# Side-chain replacements in a minibinder against a DUF1735 protein

The starting design is an 82-residue minibinder with four helices, set against a DUF1735 domain-containing protein from Bacteroidales. Every structure here is modeled, and every statement about binding is a prediction drawn from those models, not a measurement.

Target sequence: MKAIAKQITTWLMIIFIFTSCGRDEFKPYDTPFIRIMKKELNSVTVSEAGNLIDEYLICLSSAPLSTPLEVTYSIEVGDGLTAGVDYEFLTPGNKVVFPTGVYDMPIRVRWIANPIDITKNNTMTITLVSTNNPDVVIGMPGPDHFQRQMVITKVKAND

Starting binder: MRFPEFPTRMPVDQFLYRLRNEKEIKLSKFMLKVLLKAIEEKGEEEAVKFFVEKYKKIGSSKKAEEIIKKYVKEAKEWKKKQ

In silico complex, binder last:
Amino acid sequence: MKAIAKQITTWLMIIFIFTSCGRDEFKPYDTPFIRIMKKELNSVTVSEAGNLIDEYLICLSSAPLSTPLEVTYSIEVGDGLTAGVDYEFLTPGNKVVFPTGVYDMPIRVRWIANPIDITKNNTMTITLVSTNNPDVVIGMPGPDHFQRQMVITKVKAND
Amino acid sequence: MRFPEFPTRMPVDQFLYRLRNEKEIKLSKFMLKVLLKAIEEKGEEEAVKFFVEKYKKIGSSKKAEEIIKKYVKEAKEWKKKQ
Repeated sequence: MKAIAKQITTWLMIIFIFTSCGRDEFKPYDTPFIRIMKKELNSVTVSEAGNLIDEYLICLSSAPLSTPLEVTYSIEVGDGLTAGVDYEFLTPGNKVVFPTGVYDMPIRVRWIANPIDITKNNTMTITLVSTNNPDVVIGMPGPDHFQRQMVITKVKAND
Repeated sequence: MRFPEFPTRMPVDQFLYRLRNEKEIKLSKFMLKVLLKAIEEKGEEEAVKFFVEKYKKIGSSKKAEEIIKKYVKEAKEWKKKQ
């Protein structure tokens, strides 16, 4: 009796047809990640003449997490900028916490009007360093870790 | 734009990161639904502008409009088959 062999062949053909459909039913995300930006940019300028509070958003792209996400960042400031004279960090320390259900957290900097010396390094770099969740990628997934850093350059005022 | 299962920008970010890292992507049903929801909410022209603006900021500005228009067309054709 050969009916079982024909049924197995028929089922294999049916399975092959379904697997060759070509599109996944639903994949809401592949890889959770964080990035830092201001209005989608990771490099911006501020005027030497400006007095303002800027926000640099750490953005989490993930399905809901079950525990708060802790993000540690570092700050590097060029020799042309002086704390208390050119800027002041309003966000304390070097860590932000994303409570469950929160997907944006700001780093707030007050920029202070003070003329720059164009011969010096007038940049601030905020770098995302680590999290307490090893599944969360730092920067956009890929070889360059895009938007792992925010660079702010203080520039001459325009006339 | 918001999806009930995903409270903020996550669906758009996941689409954009894949576009940045892949030379040609095969859109999943999820990605097609992201595009269709944008078209429903903004109209086709504004949906294209929305994704082009974001893609230029994270990827190549060269041919961004052409690439986004290709995927918007694919999503509309997929909808017609549903």

Helix 1 lies across the target's strands and neighboring loops. Along it, the binder's Asp13 forms a salt bridge with target Arg35, Gln14 hydrogen bonds to target Ser61 and the backbone of target Thr31, and Tyr17 rests on target Phe33 and Pro141. Helix 2 and the loop before it follow the target loop from Gly22 to Pro28. Helix 3 meets the target around Glu40 and Phe146, while helix 4 reaches target Arg23. Below, residues belong to the binder unless marked as the target's.

## Helix 3 and its neighbors

The first mutant has asparagine in place of both Asp13 and Leu27, and phenylalanine in place of Ile58. It is predicted to weaken binding. Originally, Asp13 pairs with target Arg35, the backbone of loop residue Leu27 bonds to target Arg23, and Ile58 fits against target Met140 and Phe146. The mutant cannot be placed reliably, so its contacts are unknown. A neutralized salt bridge or a crowding ring could each be responsible.

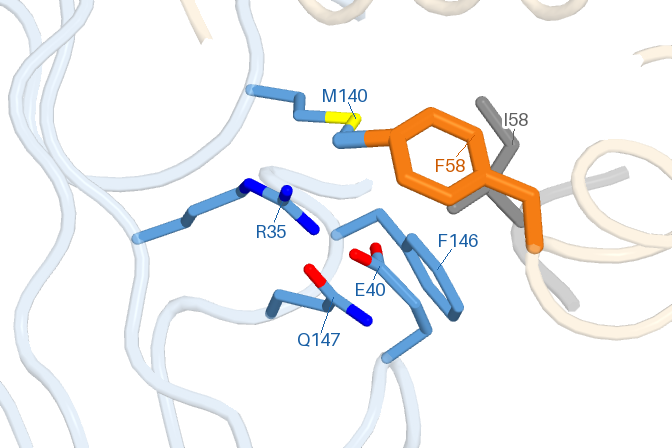
Phenylalanine in place of Ile58, with the old side chain gray, the new one orange, and target residues including Met140 and Phe146 blue. Each close-up shows one of several predicted models, with close polar atoms joined by dashes; some don't hold up in repeat predictions, and the text doesn't count them.

Phenylalanine in place of Tyr17, with tryptophan in place of Ile58, gives a predicted loss against the starting design. Both original residues lie on nonpolar target surface, and no dependable model shows where their replacements go. Tryptophan may be too bulky for the space isoleucine fills, though the missing tyrosine hydroxyl could also matter.

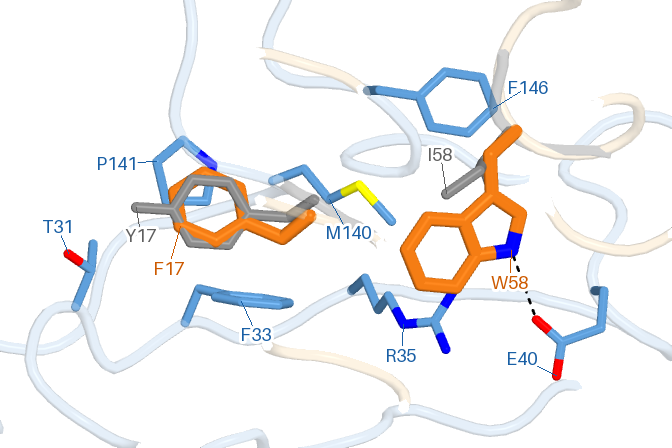
Phenylalanine in place of Tyr17 and tryptophan in place of Ile58, near target Phe33, Met140, Pro141 and Phe146.

The next mutant puts glutamate in place of Phe6, tyrosine in place of Phe30 and glycine in place of Ile58. Predicted binding weakens. Phe6 in helix 1 and Phe30 in helix 2 both start against target Phe26, but the new arrangement is uncertain. Glutamate brings charge to an aromatic contact, while glycine removes a packing side chain and tends to loosen helices; either could hurt.

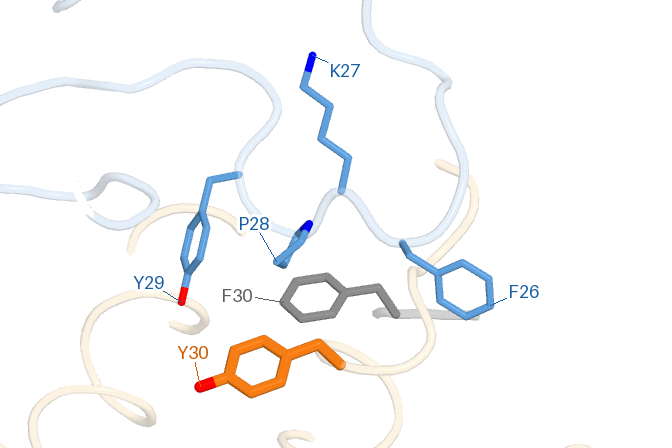
Tyrosine in place of Phe30, beside target Phe26, Lys27 and Pro28.

With threonine in place of Met10 and arginine in place of Lys54, the predicted loss is large. Met10 in helix 1 lies against target Ser61 and Ser62, and Lys54 in helix 3 pairs with target Glu40. The mutant has no trustworthy placement. Arginine keeps the charge but changes its geometry, and short, branched threonine suits a helix less well than methionine, so both are suspects.

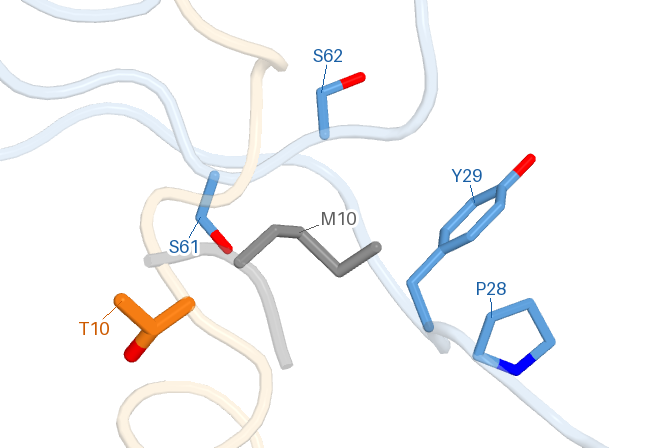
Threonine in place of Met10, laid onto the earlier design's pose near target Ser61 and Ser62.

Tryptophan in place of Phe30, isoleucine in place of Lys54 and glutamine in place of Trp78 are together predicted to weaken binding greatly. Phe30 originally covers target Phe26, Lys27 and Pro28, whereas Trp78 in helix 4 only grazes target Arg23. The new contacts are unresolved. The larger ring may fit poorly, and isoleucine cannot pair with target Glu40.

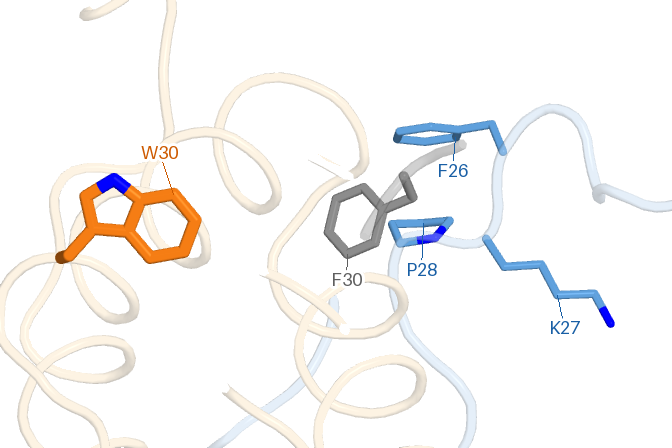
Tryptophan in place of Phe30, laid onto the earlier design's pose beside target Phe26, Lys27 and Pro28.

## Along the target loop around Arg23

Arginine in place of Lys29, with methionine in place of Lys54, leaves predicted binding about the same. In helix 2, Arg29 keeps a backbone hydrogen bond to target Asp24 but lacks lysine's salt bridge with target Glu25. Met54 still touches target Glu40, and Arg9 switches its salt bridge from target Asp104 to that glutamate. Neither lysine's charge pair appears essential, although Arg9 may be compensating.

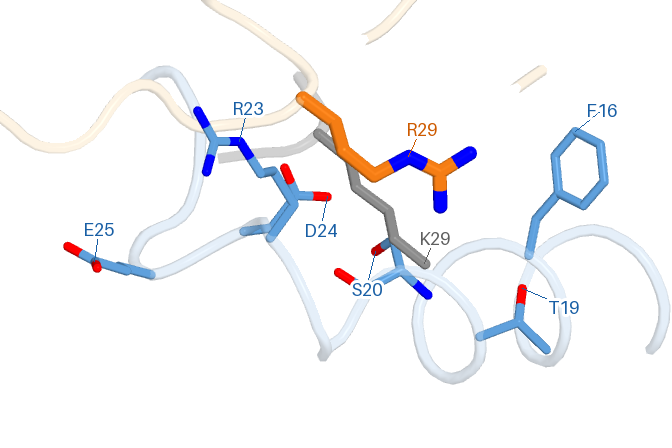
Arginine in place of Lys29, near target Arg23, Asp24 and Glu25.

Leucine in place of Thr8, with glutamate in place of Lys29, produces no clear predicted change. Position 8 in helix 1 has no lasting target contact with either side chain. Glu29 gives up lysine's contacts with target Arg23, Asp24 and Glu25, as might be expected of an acid facing acids. This edge of the interface seems to contribute little.

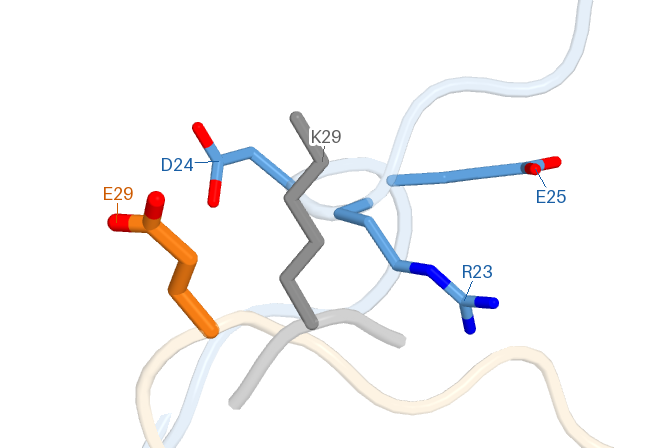
Glutamate in place of Lys29, beside target Arg23, Asp24 and Glu25.

Asparagine in place of Asp13, combined with glutamate in place of Arg18, brings a large predicted loss, leaving the starting design as the current lead. No reliable bound arrangement emerges. Both mutants carrying Asn13 fare poorly, which suggests that target Arg35 prefers a negative partner. However, Arg18 makes no stable target contact, and reversing its charge could disturb the binder itself.

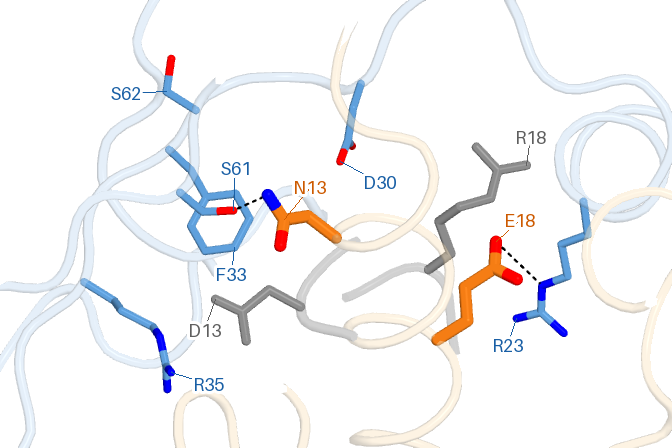
Asparagine in place of Asp13 and glutamate in place of Arg18, with target Asp30, Phe33, Arg35 and Ser61.

Leucine in place of Pro11, with isoleucine in place of Lys26, is predicted to strengthen binding, and this mutant becomes the current lead. Where proline had no lasting contact, Leu11 in helix 1 settles against target Pro28 and Tyr29. In the loop, Ile26 loses lysine's hydrogen bond to the backbone of target Gly22 and only brushes target Arg23. The added nonpolar packing is a plausible cause, and leucine also restores a backbone NH, but neither replacement is tested alone.

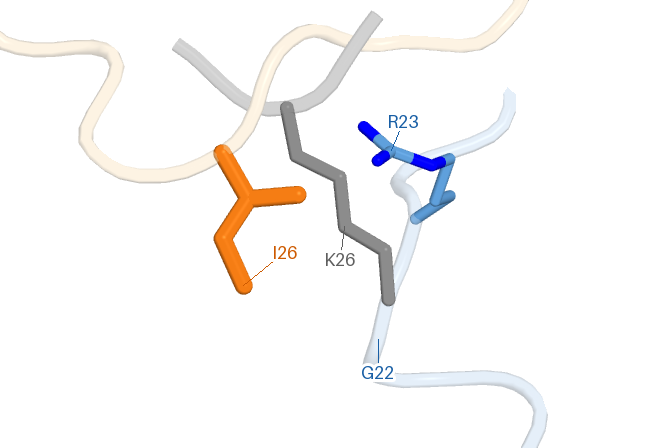
Isoleucine in place of Lys26, next to target Gly22 and Arg23.

## The face of helix 1

On this new lead, phenylalanine in place of Tyr17 and isoleucine in place of Arg20 give a predicted loss. Phe17 retains the ring's packing but cannot make tyrosine's hydrogen bond to target Thr31. Ile20 still touches target Phe146 but forfeits the salt bridge with target Asp144, and Ile58 slips off target Phe146. Nonpolar contact alone apparently does not make up for the polar groups removed.

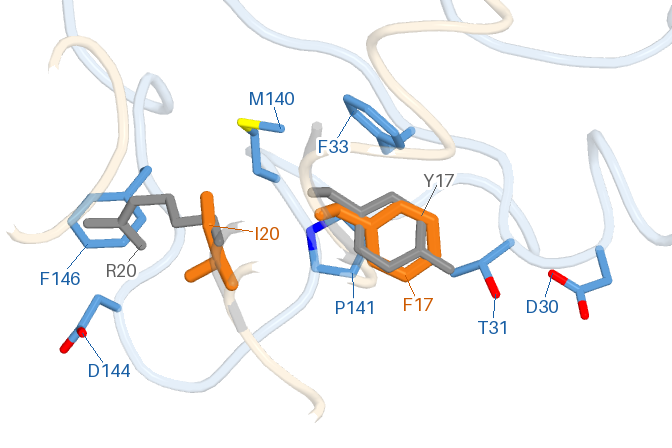
Phenylalanine in place of Tyr17 and isoleucine in place of Arg20, with target Thr31, Phe33, Asp144 and Phe146.

With leucine in place of Gln14 and phenylalanine in place of Arg20, predicted binding weakens sharply. The mutant's position on the target is uncertain. Leucine has no amide to reproduce glutamine's hydrogen bonds with target Thr31 and Ser61, and phenylalanine offers no charge to target Asp144. Leaving these polar partners unsatisfied is a likely cost.

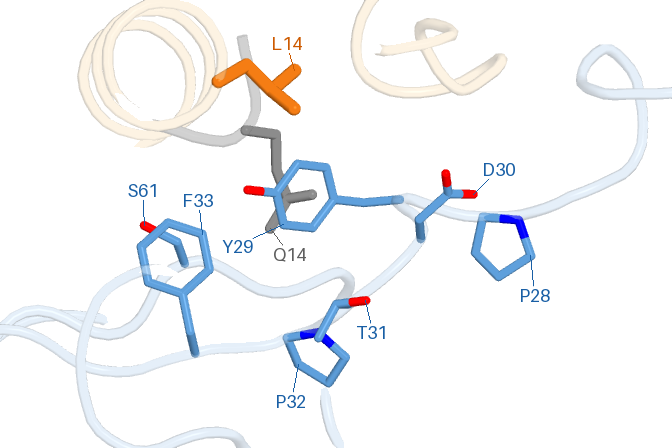
Leucine in place of Gln14, among target Tyr29, Thr31 and Ser61.

Another mutant has arginine in place of Met10, tryptophan in place of Met31 and phenylalanine in place of Val72. The result is a predicted gain, and all three join the current lead. Arg10 preserves methionine's contacts with target Tyr29, Ser61 and Tyr103, while adding hydrogen bonds to target Tyr103 and the backbone of target Ser62. Its long stem and polar tip seem suited to this mixed surface. Trp31 in helix 2 reaches target Phe26 and Pro28, which methionine did not hold, while position 72 in helix 4 stays out of contact. The credit cannot be divided among them.

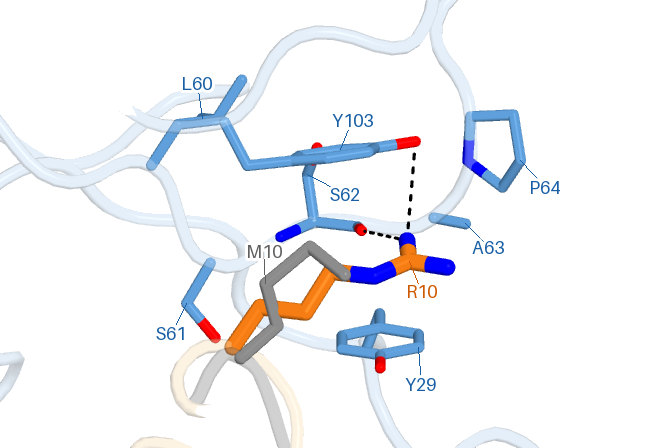
Arginine in place of Met10, with target Tyr29, Ser61, Ser62 and Tyr103.

Glycine in place of Gln14, phenylalanine in place of Leu27 and arginine in place of Lys54 cause a large predicted loss. In the current lead, Gln14 lies against target Pro28 and Tyr29 as well as hydrogen bonding, Leu27 has no persistent contact, and Lys54 pairs with target Glu40. The mutant yields no credible complex. Removing the glutamine side chain is a likely cause, though Arg54 also appears in an earlier large loss.

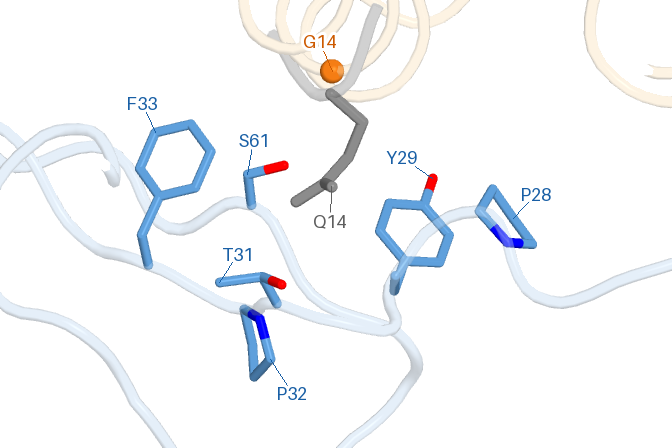
Glycine in place of Gln14, laid onto the earlier design's pose near target Tyr29, Thr31 and Ser61.

Aspartate in place of Gln14, with isoleucine in place of Lys57, is predicted to weaken binding severely. Lys57 in helix 3 rests against target Glu40 in the current lead; the mutant's contacts cannot be established. Aspartate is shorter than glutamine and its charged side chain cannot donate hydrogen bonds, so polarity alone may be insufficient at position 14.

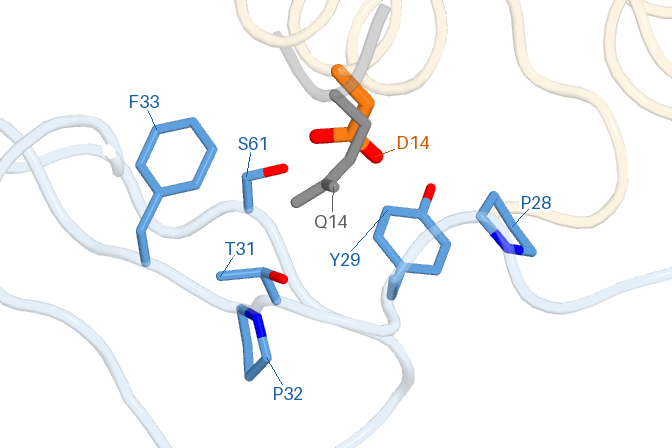
Aspartate in place of Gln14, laid onto the earlier design's pose near target Pro28, Thr31 and Ser61.

Phenylalanine in place of Pro4, with alanine in place of Val52, gives a predicted gain, and both are kept. Neither position, in helices 1 and 3 respectively, holds a target contact before or after. Elsewhere, Leu11 regains packing against target Tyr29, while Gln14 loses its hydrogen bond to the backbone of target Ser61 and Tyr17 loses its bond to target Thr31. These contacts do not explain the gain.

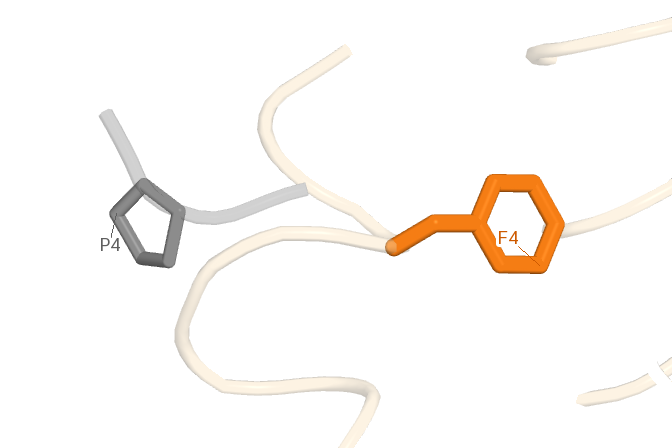
Phenylalanine in place of Pro4, with the old binder laid onto the new pose and no target residue close enough to draw.

## The whole interface

That mutant is the best design overall, with a large predicted gain over the start. It carries Phe4, Arg10, Leu11, Ile26, Trp31, Ala52 and Phe72. Its interface is modeled with confidence, although Trp31 is no longer among the steady contacts.

Final binder: MRFFEFPTRRLVDQFLYRLRNEKEIILSKFWLKVLLKAIEEKGEEEAVKFFAEKYKKIGSSKKAEEIIKKYFKEAKEWKKKQ

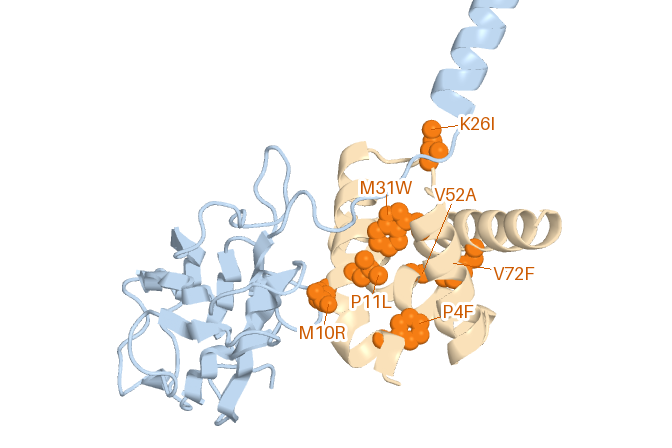
The final complex, with the target pale blue, the binder pale orange, and side chains that differ from the start as orange spheres.

For this target, the predictions favor a helix 1 face that combines packing with well-placed polar groups. That means arginine at 10 beside target Ser62 and Tyr103, leucine at 11 against target Tyr29, an acid at 13 for target Arg35, and glutamine at 14 between target Thr31 and Ser61. Farther along, they favor tyrosine at 17 on target Phe33 and Pro141, and arginine at 20 for target Asp144. Phenylalanine at 30 against target Pro28 and isoleucine at 58 against target Met140 and Phe146 complete the surface, while position 29 is more tolerant.

Because every mutant combines replacements, these preferences are inferences. The predictions argue most consistently against replacing Gln14, neutralizing Asp13, making position 20 nonpolar, and putting an aromatic ring or glycine at position 58.